# Antibody Fv variants against an S-adenosylmethionine-dependent methyltransferase

The starting design is an antibody Fv that rests mostly on loops, and partly on strands and helices, of an S-adenosylmethionine-dependent methyltransferase from Alphaproteobacteria. Every structure and outcome here is a model prediction, not an experimental result.

Target sequence: MTHVLTVIGKVCPTEHGFEIRIDEAFRQGLTGLEQFSHAFVLWLADRTDAPGTVPLTCPAPYTSSDQGVGVFASRSPDRPNPICFSAIAITGVDLKIGSITTPYIDTLPETPVIDIKPYFPASDLVSTAHIPAHFSHWPMSYEESALFDWSAEFR

Starting design: VH: EVQLVQSGAEVKKPGESLKISCKGSGYILRGEMFGWVRQMPGKGLEWMGLIYPYASTTEYSPSFQGQVTISADKSITTAYLQWSSLKASDTAMYYCARESGPLFGAFFSWGQGTLVTVSS VL: DIVMTQTPLSSPVTLGQPASISCRSSQSLQLNNFFTLLSWLQQRPGQPPRLLIYEVSNRLSGVPDRFSGSGAGTDFTLKISRVEAEDVGVYYCMQNLESPNTFGGGTKVEIK

The two are predicted to dock like this:
């Protein structure tokens, strides 16, 4: 069974960061978003449509482990539905032009945006979360991730 | 840990050209920028400008517009600061720094500095 | 341009005593209801600058908790609760709200 997702906008780099530009038809949906400091942006990986043969496992995607992982135990864009998401800090919202500004989002230019959800600590902060031990050197927060050297972490 | 390695100290005469470099090692995020900061002898810090290599965008402080050129290589791992004609007043320490979007442009990583001495 | 004014220019301090550095901006550094774009840097003698605090009060990992930042709007303070010998150097505030980004003139902390 196939469901249709609607692209609502795209990611654009700016001189000082990034802008998520929301298509005119959806701009009213931004009402009240300026009252939040952070949000999740759901986006589609920049790929040709993957054939129905996308593998469900990835051999050893991390340098910290020789083990293969299932696609659902990873955030690889190579998956049946290449839906990804990123947390952002919201620096501005302009309803007139459908603009959300942020200092950083981990996407390519022109990446399609399919949804935006505000960050709620009650739902989104898991203070007791654990991850596999081979990731114990990874940062534990959005802010600490900015200081971490990611270049040696993936195969 | 991200490190920025700058080219070595330079001794030049007025009127000469110069290009100094800043190479990022380890990790360079697509959304990160290279900034250049001047420190004249015994003085404070002055923001010269930045380059956002991913978007190929440069921005200059008005005090440095037209005085220097900021550029980066296509691999986005090395930024450059360049003078077409040095003046004695260009004698200073020049730092590159990496700005972080998640830290709102805070300069979280700094090169060791390149001392430029311009004297006749 | 946003002018950043630091006081004092020099702060000689006895080891173990507090130091307080003031930074005032010519206009509010508040971006929105949540973010104020003020940072503090430390430059030890003969070294490049080092980020201590971003967004007014957030200490970078590895910065000792004797450093604290506070303030709002146009008035900001960096405090060192108990000065140690390694804290000698020049401290700068910096705004990232608008281009050109600007620094305060620096405050030299030294042991008397």
């Amino acid at each position: 069974m196939t469901h249709v997702l609607t692209v609502i906008g795209k990611v654009c780099p700016t001189e000082h960061g990034f802008e998520i530009r929301i298509d005119e038809a959806f701009r009213q949906g931004l009402t009240g978003l300026e009252q939040f400091s952070h949000a999740f942006v759901l986006w589609l990986a920049d790929r040709t449509d993957a054939p129905g043969t996308v593998p469900l496992t990835c051999p050893a995607p991390y340098t910290s482990s020789d083990q293969g992982v299932g696609v659902f135990a990873s955030r690889s864009p190579d998956r049946p539905n290449p839906i990804c998401f990123s947390a952002i800090a919201i620096t501005g919202v302009d309803l007139k032009i459908g603009s959300i500004t942020t200092p950083y989002i981990d996407t390519l230019p022109e990446t399609p945006v399919i949804d935006i959800k505000p960050y709620f600590p009650a739902s989104d902060l898991v203070s007791t979360a654990h991850i596999p031990a081979h990731f114990s050197h990874w940062p534990m927060s959005y802010e600490e991730s900015a200081l971490f050297d990611w270049s040696a972490e993936f195969r | 840990e991200v490190q920025l390695v700058q080219s070595g100290a330079e001794v030049k005469k007025p009127g000469e050209s110069l290009k100094i470099s800043c190479k990022g090692s380890g990790y360079i995020l697509r959304g990160e920028m290279f900034g250049w900061v001047r420190q004249m002898p015994g003085k404070g810090l002055e923001w010269m400008g930045l380059i956002y290599p991913y978007a190929s965008t440069t921005e200059y402080s008005p005090s440095f517009q037209g005085q220097v050129t900021i550029s980066a290589d296509k691999s986005i791992t090395t930024a450059y600061l360049q003078w077409s004609s040095l003046k004695a007043s260009d004698t200073a320490m020049y730092y590159c720094a990496r700005e972080s979007g998640p830290l709102f442009g805070a300069f979280f990583s700094w090169g060791q500095g390149t001392l430029v001495t311009v004297s006749s | 341009d946003i002018v950043m004014t630091q006081t004092p220019l020099s702060s000689p301090v006895t080891l173990g005593q507090p130091a307080s550095i003031s930074c005032r901006s010519s206009q509010s550094l508040q971006l929105n209801n949540f973010f104020t774009l003020l940072s503090w840097l430390q430059q030890r003698p003969g070294q490049p600058p080092r980020l201590l605090i971003y967004e007014v009060s957030n200490r970078l990992s590895g910065v000792p908790d004797r450093f604290s930042g506070s303030g709002a709007g146009t008035d900001f303070t960096l405090k060192i609760s108990r000065v140690e010998a390694e804290d000698v150097g020049v401290y700068y505030c910096m705004q990232n709200l608008e281009s050109p980004n600007t620094f305060g003139g620096g405050t030299k902390v030294e042991i008397k």

Numbering is sequential along each chain. In CDR-H3, heavy-chain Pro102, Leu103 and Phe108 meet the target's Tyr142–Leu147 helix, while heavy-chain Phe104 covers target Ala89, Thr91 and Pro103. Heavy-chain Arg30 forms a salt bridge with target Asp106. In CDR-L1, light-chain Phe34 and Phe35 lie along target Gln35–His38. Each round is compared with the parent, the best design so far.

## Round 1: heavy-chain Y52W and light-chain L31H

Heavy-chain Tyr52 in CDR-H2 touches target Phe18, and light-chain Leu31 in CDR-L1 touches target Thr91. When Y52W and L31H are introduced, the predicted complex is far weaker, and both are dropped. No reliable pose emerges, so neither the larger indole nor the more polar histidine can be singled out.

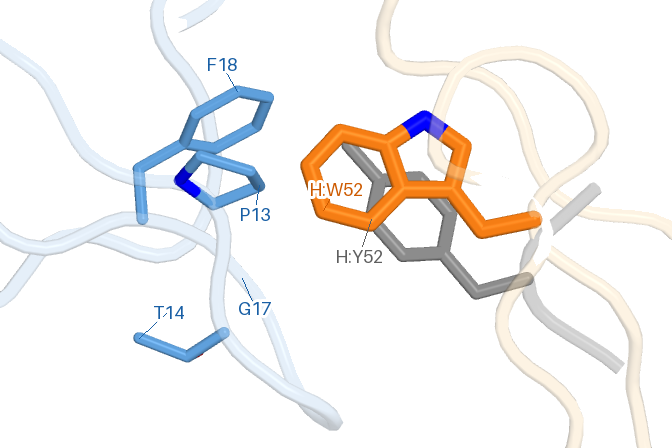
Heavy-chain Y52W, with the old side chain gray, the new one orange, and target Pro13, Thr14, Gly17 and Phe18 blue. In every panel, a dashed line is a polar contact in that particular model; only those that persist from model to model count as bonds in the text.

## Round 2: light-chain F34M

Light-chain Phe34 lies against target Gln35, Phe36 and Ser37. The takeaway for F34M is that predicted binding deteriorates sharply, so the parent stays. The variant cannot be placed with confidence. Methionine is hydrophobic but flexible, and may be a poor substitute for a flat ring.

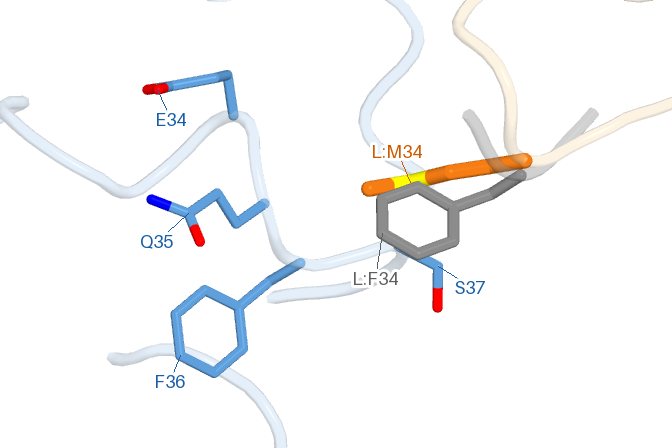
Light-chain F34M beside target Glu34–Ser37.

## Round 3: heavy-chain G26S

Heavy-chain Gly26 in CDR-H1 only grazes target Asp149 and Ser151. Carrying G26S, the modelled complex appears about as stable as the parent, which is retained. The serine just brushes target Ser151, probably too peripheral a contact to matter.

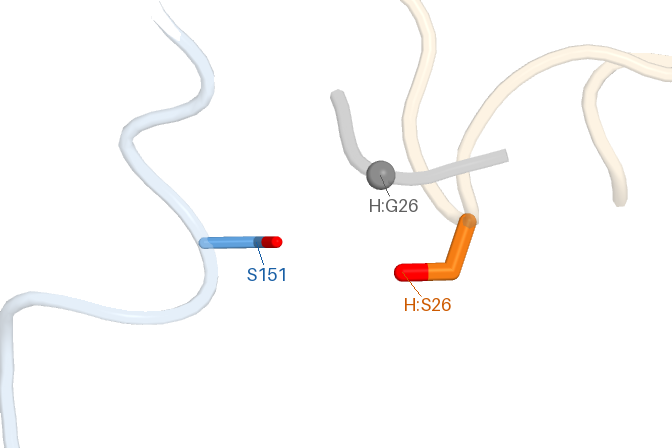
Heavy-chain G26S near target Ser151, with the old binder laid onto the new pose.

## Round 4: heavy-chain G31Y and light-chain F34G

Heavy-chain Gly31 in CDR-H1 scarcely reaches target Phe18 and Tyr104, while light-chain Phe34 covers target Gln35–Ser37. With G31Y and F34G, predicted binding weakens greatly, and neither is kept. There is no dependable pose to inspect. The lost ring, crowding by the new tyrosine, or both could be responsible.

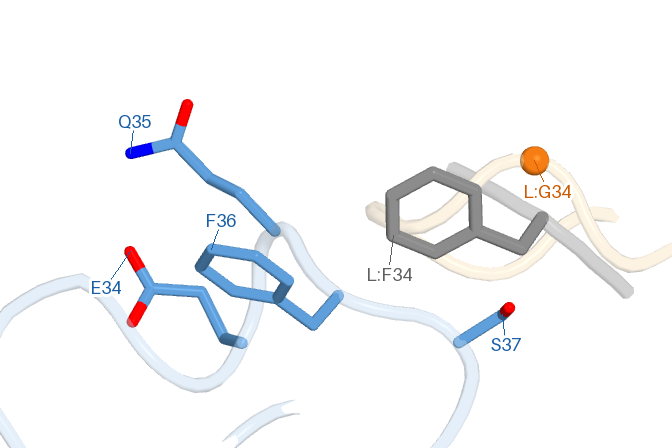
Light-chain F34G beside target Glu34–Ser37.

## Round 5: light-chain F34R

Arginine replaces the light-chain ring that covers target Gln35–Ser37. In this model, F34R appears to leave the antibody far worse at binding, so phenylalanine remains. The pose is unresolved, but a long, charged side chain plausibly cannot reproduce the ring's packing.

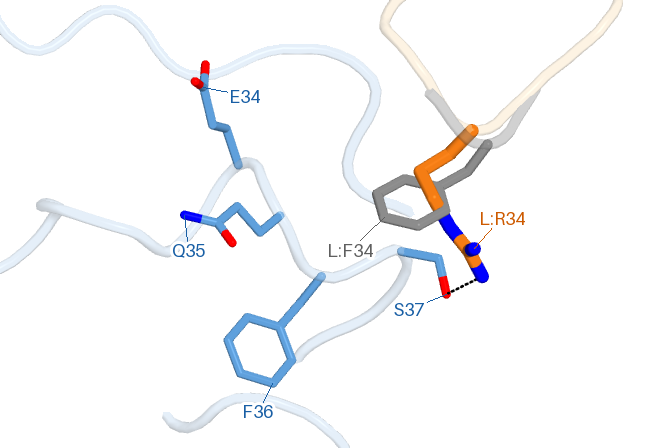
Light-chain F34R beside target Glu34–Ser37.

## Round 6: heavy-chain Y54L

Heavy-chain Tyr54 in CDR-H2 hydrogen-bonds to the target's Thr107 backbone and touches its Leu108 and Pro109. When Y54L is introduced, the predicted complex is about as tight, and the parent stands. Leucine instead meets target Phe18, and heavy-chain Tyr52 and Phe108 gain contacts, which may offset the lost bond.

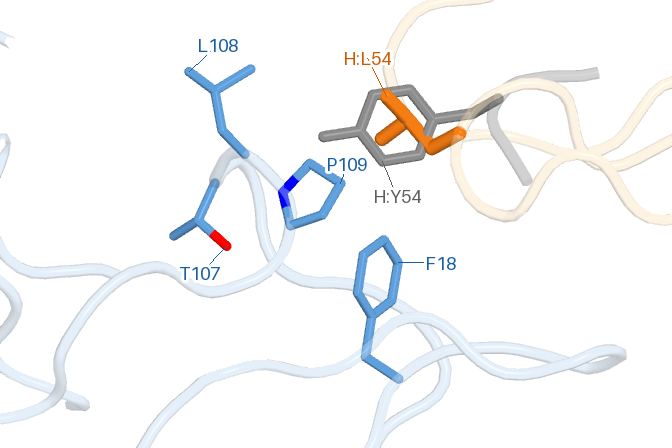
Heavy-chain Y54L with target Phe18 and Thr107–Pro109.

## Round 7: heavy-chain M33R and light-chain N33K

Heavy-chain Met33 in CDR-H1 rests on target His16, while light-chain Asn33 in CDR-L1 has no consistent partner. The takeaway for M33R with N33K is that predicted binding improves, and both enter the parent.

Arginine keeps the His16 contact and adds a hydrogen bond to that residue's backbone. Lysine lies against target Gln35 and hydrogen-bonds to it. Both long side chains can pack while donating a bond, so either could explain the gain.

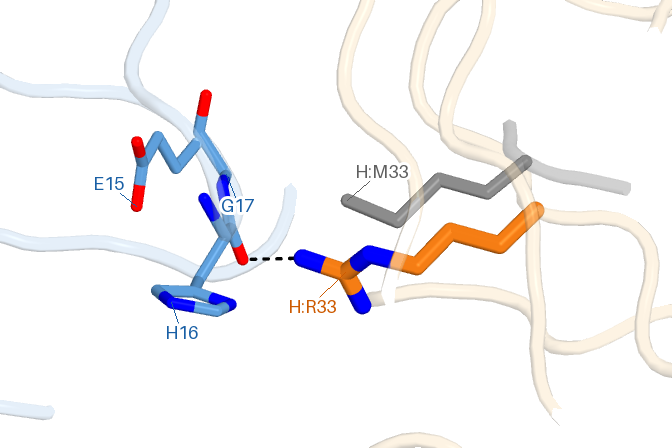
Heavy-chain M33R beside target Glu15, His16 and Gly17.

## Round 8: heavy-chain F104W

In this parent, heavy-chain Phe104 touches target Ala89 and Pro103. Carrying F104W, the modelled complex appears more stable than the parent, and the edit is kept.

Tryptophan also reaches target Thr91, suggesting that its larger ring covers this patch more fully. Shifts elsewhere may contribute: heavy-chain Val2 gains a backbone hydrogen bond with target Leu147, although some other packing is lost.

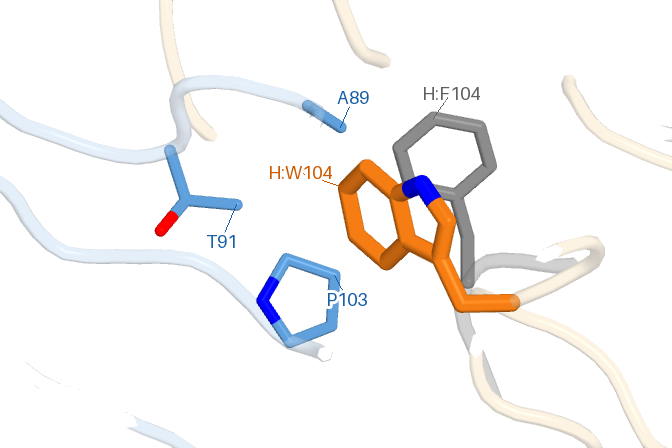
Heavy-chain F104W with target Ala89, Thr91 and Pro103.

## Round 9: heavy-chain E59K

Heavy-chain Glu59 in CDR-H2 hydrogen-bonds to target His16. With E59K, predicted binding holds steady, and the parent is unchanged. Lysine forms a salt bridge with target Glu15 instead, apparently an even trade of polar interactions.

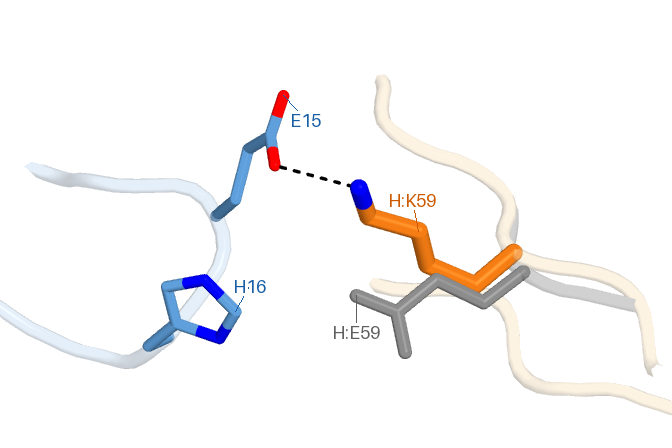
Heavy-chain E59K beside target Glu15 and His16.

## Round 10: heavy-chain S100G

Heavy-chain Ser100 in CDR-H3 sits against target Ala146. In this model, S100G appears to leave the antibody better at binding, and it is carried forward.

Glycine hardly reaches Ala146, which loses heavy-chain Leu103 as a partner and gains heavy-chain Phe108. These contacts do not clearly explain the improvement, though glycine may let the loop settle more comfortably against the helix.

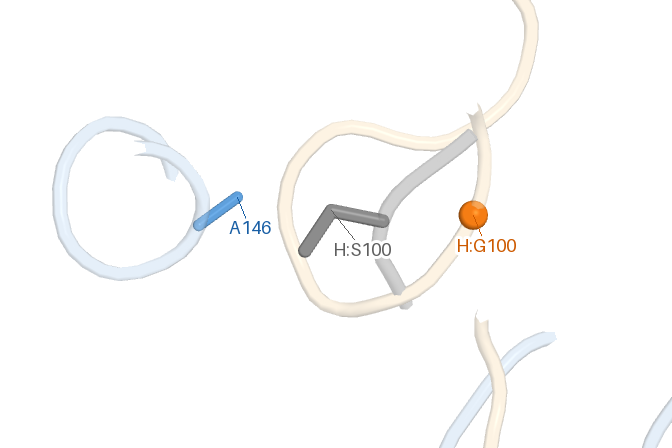
Heavy-chain S100G beside target Ala146.

## Round 11: heavy-chain W104F and light-chain F35Y

Heavy-chain Trp104 covers target Ala89, Thr91 and Pro103, and light-chain Phe35 touches target Ser37 and His38. When W104F and F35Y are introduced, the predicted complex is far weaker, and both are discarded.

Phenylalanine loses target Thr91. Tyrosine picks it up and bonds to the target's Ser37 backbone, but leaves His38. Undoing round 8 probably accounts for part of the loss, while the tyrosine's own effect is unknown.

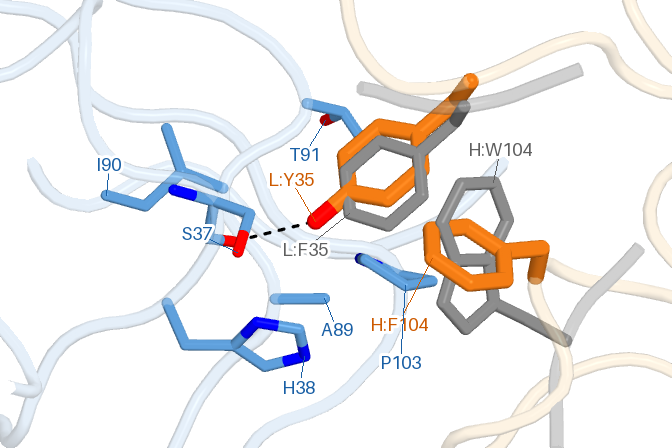
Light-chain F35Y and heavy-chain W104F with target Ser37, His38, Ala89–Thr91 and Pro103.

## Round 12: light-chain K33S

Light-chain Lys33 now touches target Gln35 without a hydrogen bond. The takeaway for K33S is that predicted binding holds steady, so lysine stays. Serine makes no lasting contact. The lysine therefore seems dispensable here, hinting that heavy-chain Arg33 matters more in the round 7 pair.

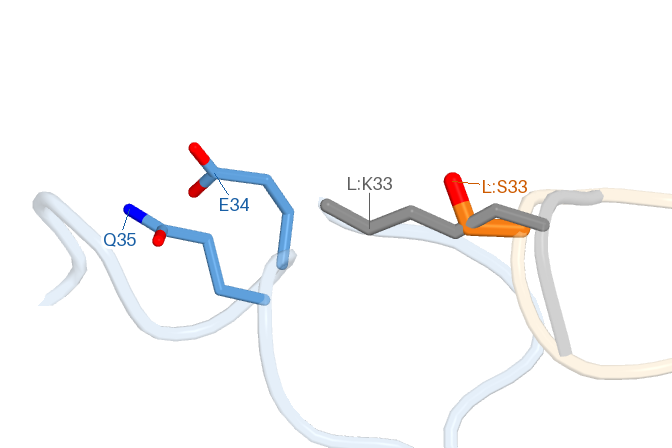
Light-chain K33S near target Glu34 and Gln35.

## Round 13: light-chain F34M

Light-chain Phe34 still lies along target Gln35–Ser37. Carrying F34M, the modelled complex appears far less stable than the current parent, and the edit is rejected. As in round 2, no trustworthy pose results, suggesting that gains elsewhere cannot make up for this ring.

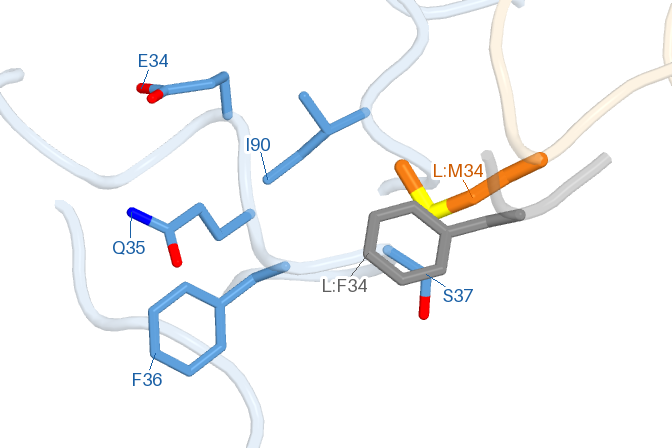
Light-chain F34M with target Glu34–Ser37 and Ile90.

## Round 14: heavy-chain F108V

Heavy-chain Phe108 spans target Ala146 and Leu147. With F108V, predicted binding weakens greatly, and the parent is retained. Valine reaches only Leu147, and heavy-chain Tyr27 loses its backbone hydrogen bond to target Asp149. Valine is probably too short to cover this hydrophobic end of the helix.

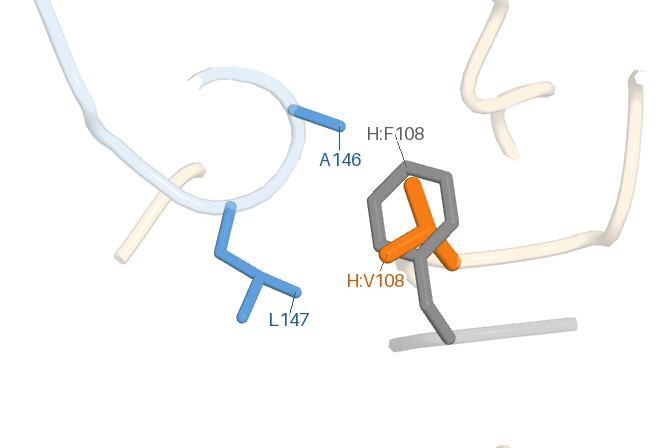
Heavy-chain F108V beside target Ala146 and Leu147.

## Final design: heavy-chain M33R, S100G and F104W with light-chain N33K

The round 10 variant ranks best overall. It is predicted to bind far better than the starting design, with moderate confidence in the interface.

Final sequence: VH: EVQLVQSGAEVKKPGESLKISCKGSGYILRGERFGWVRQMPGKGLEWMGLIYPYASTTEYSPSFQGQVTISADKSITTAYLQWSSLKASDTAMYYCAREGGPLWGAFFSWGQGTLVTVSS VL: DIVMTQTPLSSPVTLGQPASISCRSSQSLQLNKFFTLLSWLQQRPGQPPRLLIYEVSNRLSGVPDRFSGSGAGTDFTLKISRVEAEDVGVYYCMQNLESPNTFGGGTKVEIK

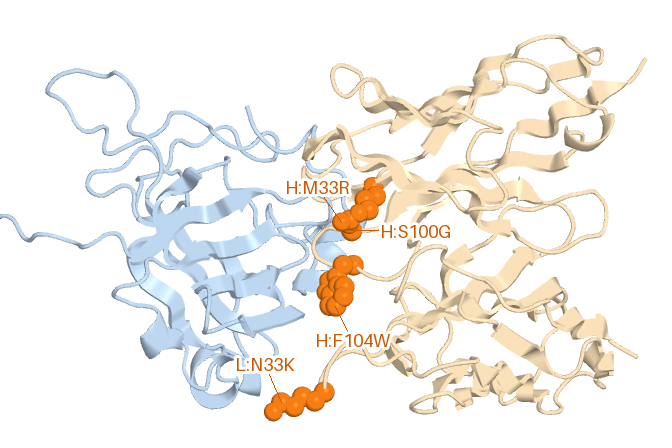
The final complex, with the target pale blue, the binder pale orange, and side chains that differ from the start as orange spheres.

## What the predictions favor

The predictions favor aromatic side chains at three sites: light-chain Phe34 on target Gln35–Ser37, heavy-chain Trp104 on target Ala89, Thr91 and Pro103, and heavy-chain Phe108 on target Ala146 and Leu147. They also favor glycine over serine at heavy-chain 100 and, less certainly, a long hydrogen-bond donor at heavy-chain 33 facing target His16. Heavy-chain 26, 54 and 59 and light-chain 33 tolerate the substitutions tried.

They disfavor replacing light-chain Phe34 with a flexible or charged side chain, or shrinking heavy-chain 104 or 108. A new salt bridge or hydrogen bond does not ensure a predicted gain when other contacts are lost alongside it.